Substitutions in a nanobody directed at a Bartonella Lrp/AsnC ligand binding domain

A tyrosine near the end of a helix was the most distinctive residue of the site examined on this Lrp/AsnC ligand binding domain-containing protein, from an unclassified Bartonella. The binder was a 119-residue nanobody. All structures, and all changes in binding, came from calculation and not from experiment.

The target sequence was: MKPIFMQLQCVPGKTYEVADMLYTREIVSELYSTSGEFDLLLKIYVAEDKDIGKFLSENVLDIPGIVRSLTTMTFTAF

The starting nanobody was: QVQLVESGGGLVQAGGSLRLSCAASGYPLSTYTVGWYRQAPGKERELVAGILRSSGTTYYADSVKGRFTISRDNAKNTVYLQMNSLKPEDTAVYYCAAFKLGYRRERYWGQGTQVTVSS

Computed backbone of the complex, before any changes:
């Protein structure tokens, strides 16, 4: 199972609330606040039998306070 | 280390109400985000309701919105789940969990309390 990385830009003042929500959903393996264009970086493992796009839409992107997201799929771990 | 004990479960008729309690010892629950989860036989555990440490904001699974209410009593170091208009599909073992944002792997689970809703 390979990780998926997401970067989230949050509504100003909502970053910690979004982070708390992600944590309660038991879906992130790592979660960081970041500088730059995005506010959060998260690492997620999705079960191989699940539709990744649907999973992210239902479990991450429906959280109030997210402005935009960038999803990075991975292929090879070195 | 936080220890959590759930109580308030039991047998209730459909349409009835129950209030679950999640009492904590060790550390103040106010410093943790608290979630109520449930697991019915043969199903995966699902998040039911939560109350966030960062803002006190509450949220609910779609299946329980308008029927369940999570609340916190800091003086009693306890989080509650008021369950109204109960349905047979709400039958499950209910667990509370506490965790802190920003702390590595600080998750604590209770042992669970059974809720059974008869028709």
């Amino acid at each position: 199972m390979k990780p998926i990385f997401m970067q989230l830009q949050c509504v100003p003042g909502k970053t910690y609330e979004v982070a708390d929500m992600l944590y309660t959903r038991e879906i992130v393996s790592e979660l960081y606040s970041t500088s730059g264009e995005f506010d959060l970086l998260l690492k997620i493992y999705v079960a191989e039998d699940k539709d990744i796009g649907k999973f992210l839409s239902e479990n991450v992107l429906d959280i109030p306070g997210i402005v935009r997201s960038l999803t990075t799929m991975t292929f090879t771990a070195f | 280390q936080v220890q959590l004990v759930e109580s308030g479960g039991g047998l209730v008729q459909a349409g009835g109400s129950l209030r679950l309690s999640c009492a904590a010892s060790g550390y103040p629950l106010s410093t943790y985000t608290v979630g109520w989860y449930r697991q019915a036989p043969g199903k995966e555990r699902e998040l039911v309701a939560g109350i966030l440490r960062s803002s006190g904001t509450t949220y609910y699974a779609d299946s329980v919105k308008g029927r369940f209410t999570i609340s916190r009593d800091n003086a009693k170091n306890t989080v509650y789940l008021q369950m109204n208009s109960l349905k047979p599909e709400d039958t499950a073992v209910y667990y509370c969990a506490a965790f802190k944002l920003g702390y590595r792997r600080e998750r604590y689970w209770g042992q669970g309390t059974q809720v059974t809703v008869s028709s």

Numbering is sequential along each chain. The tyrosine, Tyr23, shared the target helix with Glu17, Ala19, Asp20, Met21, Thr24 and Arg25, followed by Glu26 in a loop and Leu31 in a strand. At the outset, the nanobody's CDR2 lay along Glu17, Asp20, Met21 and Thr24, its CDR3 covered Ala19, Asp20, Tyr23 and Thr24, and its framework met Thr24 through Glu26. Each candidate was compared with the parent sequence, meaning the best design up to that point.

The first candidate, Y103L/R107K in CDR3, left predicted affinity about the same. Binder Tyr103 had made no stable contact, whereas Arg107 had hydrogen bonded to the backbone of target Tyr23. The candidate could not be placed reliably, so the tie said little about either position, and the parent sequence was kept.

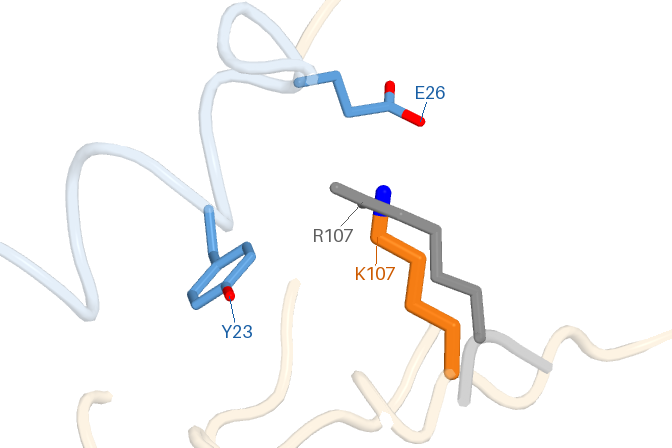
R107K near target Tyr23 and Glu26, with the old side chain in gray, the new one in orange and target residues in blue. Each close-up shows one of several predicted models, with close polar atoms joined by dashes; a bond that most other predictions lack is treated as absent in the text.

R53V/Y59Q, in CDR2, came out ahead in the prediction and became the parent sequence. Binder residue 53 only grazed target Asp20 as either arginine or valine. Tyr59 had rested on target Met21 and Thr24, hydrogen bonding to the latter, while Gln59 bonded to Arg25 instead. A flexible amide is a plausible partner for arginine, although this pair could not apportion the credit.

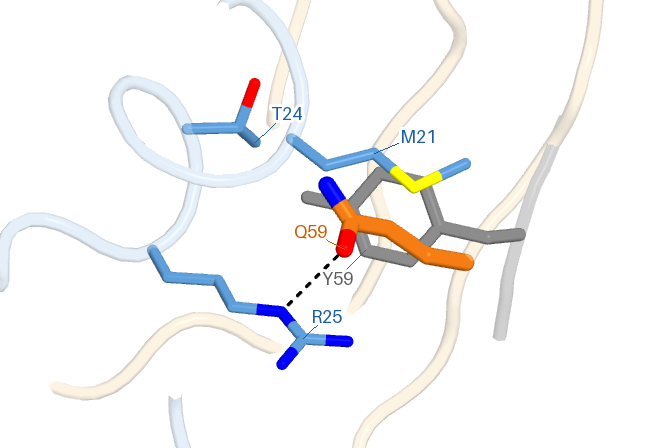
Y59Q beside target Met21, Thr24 and Arg25.

T57S made no appreciable difference to the calculation and was not retained. This CDR2 residue traded a marginal contact with target Met21 for one with Glu17, and binder Ser55 lost its hydrogen bond to Glu17. The threonine methyl group apparently contributed little in this background.

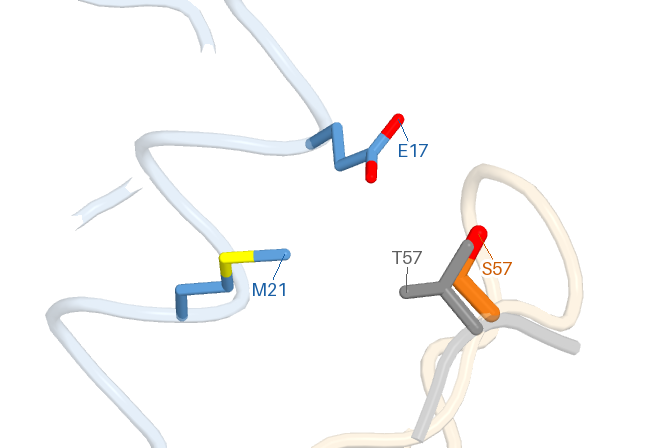
T57S with target Glu17 and Met21.

F99E/R107K was strongly disfavored by the calculation. In CDR3, Phe99 had lain against target Tyr23 and Thr24, which Arg107 flanked with faint contacts to Tyr23 and Glu26. No dependable binding geometry emerged for the candidate. Replacing a ring with a carboxylate near target Asp20 may have caused repulsion, but that remained conjecture.

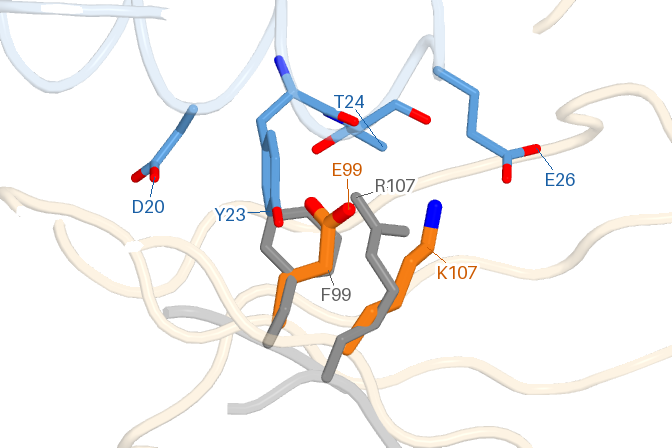
F99E/R107K superimposed on the earlier design's pose, with target Asp20, Tyr23, Thr24 and Glu26.

With F99H alone, predicted affinity was much higher, and this candidate became the parent sequence. Histidine preserved the packing on target Tyr23 and Thr24 and added a hydrogen bond to Asp20, against which binder Thr33 of CDR1 now also settled. The imidazole appeared to meet two needs, offering a flat face to the tyrosine and a donor to the carboxylate.

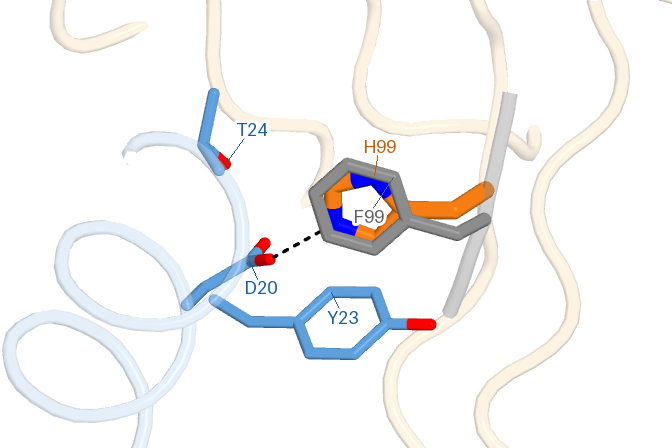
F99H among target Asp20, Tyr23 and Thr24.

The reversion Q59Y fell far behind in the prediction. Tyrosine still touched target Met21 but lacked the bond to Arg25, and binder Thr57 lost its packing on Met21. A new bond from His99 to target Thr24 evidently did not compensate. This single substitution showed a preference for glutamine at 59 and suggested that it had contributed to the earlier gain.

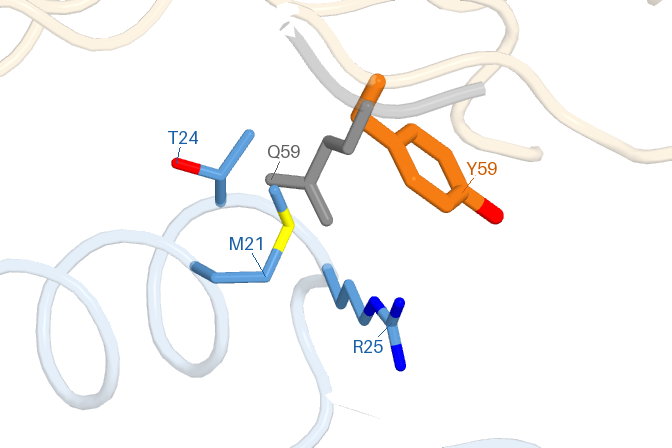
Q59Y next to target Met21, Thr24 and Arg25.

R105Q/R107S was expected to hurt binding considerably. These CDR3 arginines had hydrogen bonded to the target backbone, Arg105 at Leu31 and Arg107 at Tyr23, on which it also packed. Gln105 merely leaned on Tyr23, and Ser107 held no lasting contact. Binder Glu44 gained a salt bridge to target Lys50, and Ser54 reached Tyr16 and Asp20, but packing on Met21 and Arg25 was lost, suggesting that the nanobody shifted without its two backbone anchors.

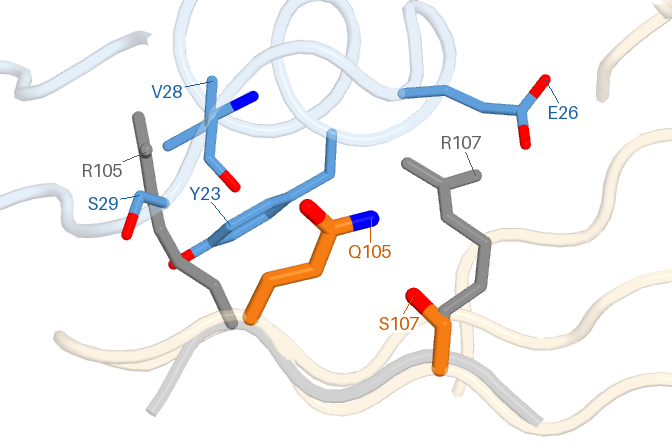
R105Q/R107S with the old binder overlaid on the new pose, near target Tyr23, Glu26, Val28 and Ser29.

Predicted affinity was lower for L52F/L101F. In CDR2, Leu52 had covered target Glu17, Asp20 and Met21, whereas Phe52 exchanged Glu17 for Thr24. Binder Ser54 and Ser55 gained contacts as Thr57 left Met21. In CDR3, Phe101 touched the same Ala19, Asp20 and Tyr23 as leucine, so the added bulk may have disturbed the fit without reaching new surface.

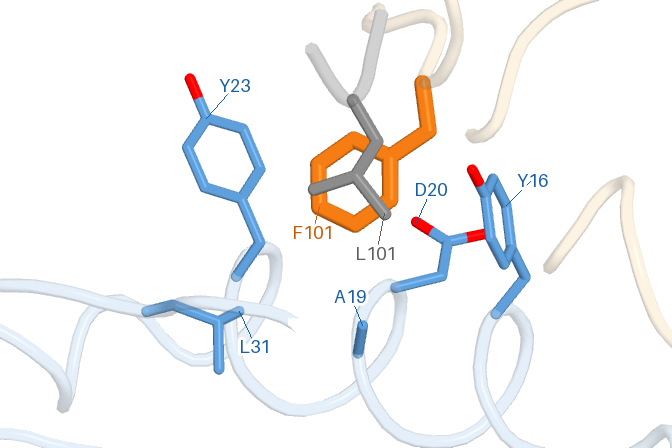
L101F with target Tyr16, Ala19, Asp20, Tyr23 and Leu31.

The calculation weighed heavily against T33L/R105H. The substitutions removed the hydroxyl through which binder Thr33 had bonded to target Asp20 and the long side chain that had reached the Leu31 backbone. Either loss could have mattered, but the candidate's placement was too uncertain to interpret.

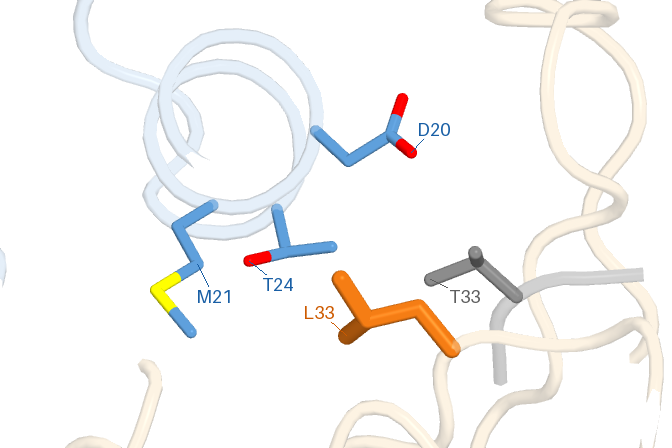
T33L near target Asp20, Met21 and Thr24.

L101V/R107M came out behind in the prediction. The shorter Val101 retained target Asp20 but no longer reached Ala19 or Tyr23. Met107 still packed on Tyr23, yet had no side-chain donor for its backbone. Both changes thinned the contacts around the tyrosine, a likely source of the decline.

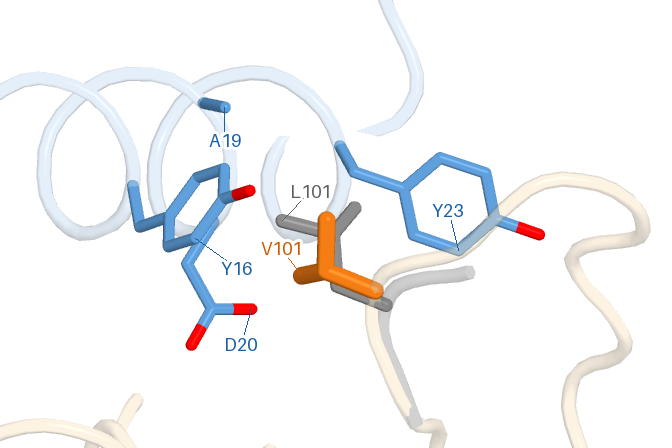
L101V with target Tyr16, Ala19, Asp20 and Tyr23.

S55N/L101P was also disfavored by the calculation. In CDR2, Asn55 turned a glancing contact with target Glu17 into a hydrogen bond, and binder Arg107 gained packing on Glu26. Pro101, however, touched only Asp20. As with valine, the loss of Ala19 and Tyr23 suggested that this position needed the reach of leucine.

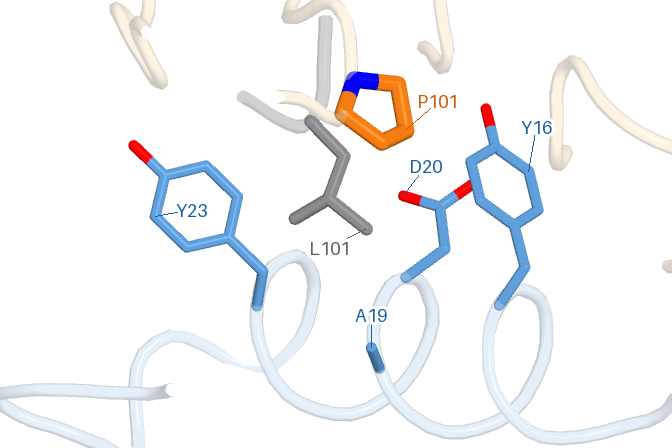
L101P with target Tyr16, Ala19, Asp20 and Tyr23.

For H99F/R105A, predicted affinity was much lower. Phe99 kept only target Thr24, giving up Tyr23 and the bond to Asp20, while Ala105 lay on Tyr23 without bonding to Leu31. Binder Thr33 also lost its packing on Asp20, and Thr57 and Gln59 theirs on Met21, despite new contacts elsewhere with Tyr16 and Thr24. The result agreed with the earlier preference for histidine, though the arginine may have mattered too.

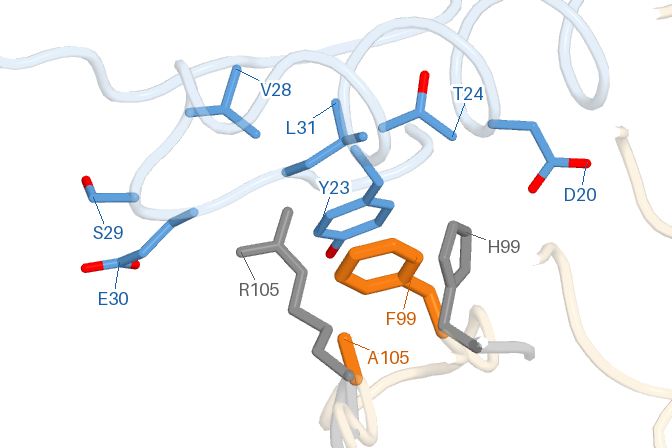
H99F/R105A with target Asp20, Tyr23, Thr24 and Leu31 among the residues drawn.

S54N/T57S was favored by the calculation and became the parent sequence. Binder residue 54 had no persistent contact before or after. Ser57 kept the bond to target Glu17 that threonine made in this background but gave up packing on Met21, while Gln59 gained a bond to the Met21 backbone. A small adjustment of CDR2 was a possible explanation, but T57S had earlier been neutral, and neither substitution could be credited alone.

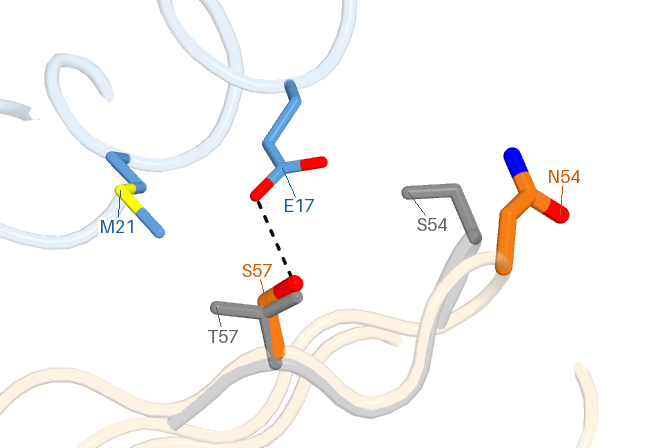
T57S/S54N with target Glu17 and Met21.

T33G/S57T trailed by a wide margin in the prediction. Glycine abolished both the packing and the hydrogen bond between binder residue 33 and target Asp20, and Thr57 rested on Met21 instead of bonding to Glu17. His99 gained a bond to Thr24, but the backbone of binder Arg105 lost one to Tyr23. Leaving two acidic residues with fewer partners probably contributed.

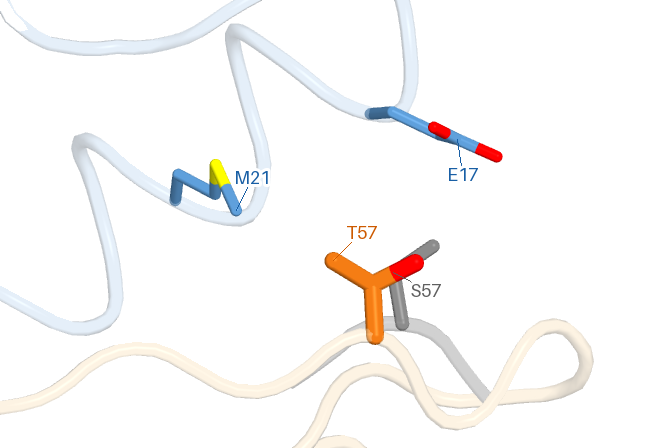
S57T beside target Glu17 and Met21.

G50H/R107I was expected to hurt substantially. Gly50 of CDR2 had sat just within reach of target Thr24, where a ring might not fit, and isoleucine could not reproduce the bond from Arg107 to the Tyr23 backbone. With no trustworthy model of the complex, both explanations were tentative.

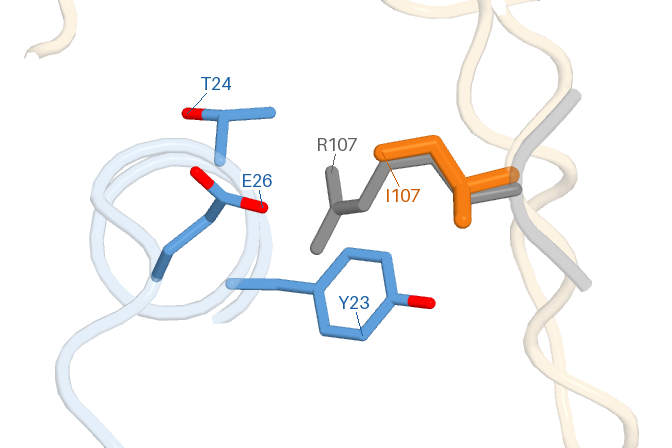
R107I near target Tyr23, Thr24 and Glu26.

G50D/L101F gave a far lower predicted affinity. Binder Asp50 packed against and hydrogen bonded to target Thr24, and Phe101 kept the contacts of leucine. Elsewhere, Gln59 lost its bond to the Met21 backbone, Arg105 its bond to Tyr23, and Trp109 its packing on Glu26. A side chain at 50 may have wedged the surfaces apart, although the phenylalanine could have shared responsibility.

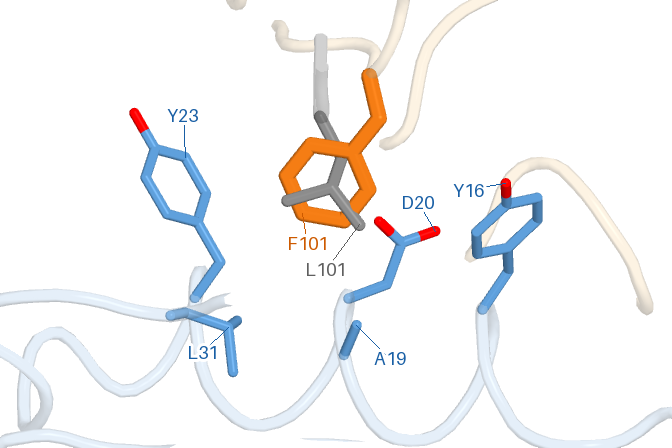
L101F alongside target Tyr16, Ala19, Asp20, Tyr23 and Leu31.

H99I/R107H came out behind in the prediction. Ile99 packed on target Tyr23 and Thr24 but could not bond to Asp20, and His107 bonded to Tyr23 without the backbone contact made by arginine. Binder Thr33 lost its packing on Asp20, and Arg105 its bond to Tyr23. Packing alone again seemed an incomplete replacement for histidine at 99.

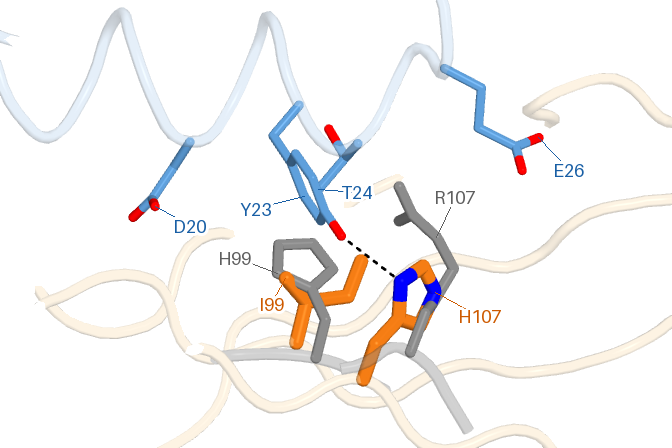
H99I/R107H with target Asp20, Tyr23, Thr24 and Glu26.

The best design overall carried R53V/S54N/T57S/Y59Q/F99H. It was far ahead of the starting nanobody in the prediction, and its interface was modelled with confidence.

Its sequence was: QVQLVESGGGLVQAGGSLRLSCAASGYPLSTYTVGWYRQAPGKERELVAGILVNSGSTQYADSVKGRFTISRDNAKNTVYLQMNSLKPEDTAVYYCAAHKLGYRRERYWGQGTQVTVSS

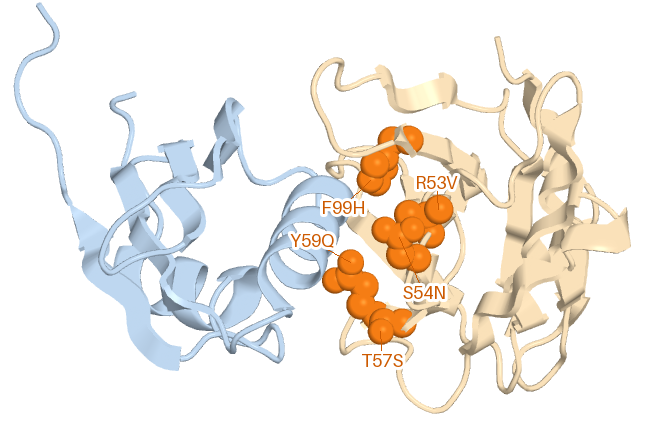
The final complex, with the target in pale blue, the binder in pale orange and side chains differing from the start as orange spheres.

The predictions favored a binder that surrounded target Asp20 and Tyr23 with both packing and hydrogen bonds. The clearest preferences, each isolated by a single substitution, were histidine at binder position 99, between those two residues, and glutamine at 59, facing Met21 and Arg25. Paired substitutions gave less direct support for threonine at 33 against Asp20, leucine at 52 and 101 along the helix, serine at 57 toward Glu17, and arginines at 105 and 107 reaching the backbone of Leu31 and Tyr23. Framework Tyr37, Arg45, Leu47 and Trp109 held Thr24 through Glu26, including a salt bridge from Arg45 to Glu26, but were never varied. The calculations argued for avoiding acidic or purely nonpolar residues at 99, tyrosine at 59, shorter or bulkier replacements for Leu101, added bulk at Gly50, and loss of the donors that engaged Asp20 and the target backbone.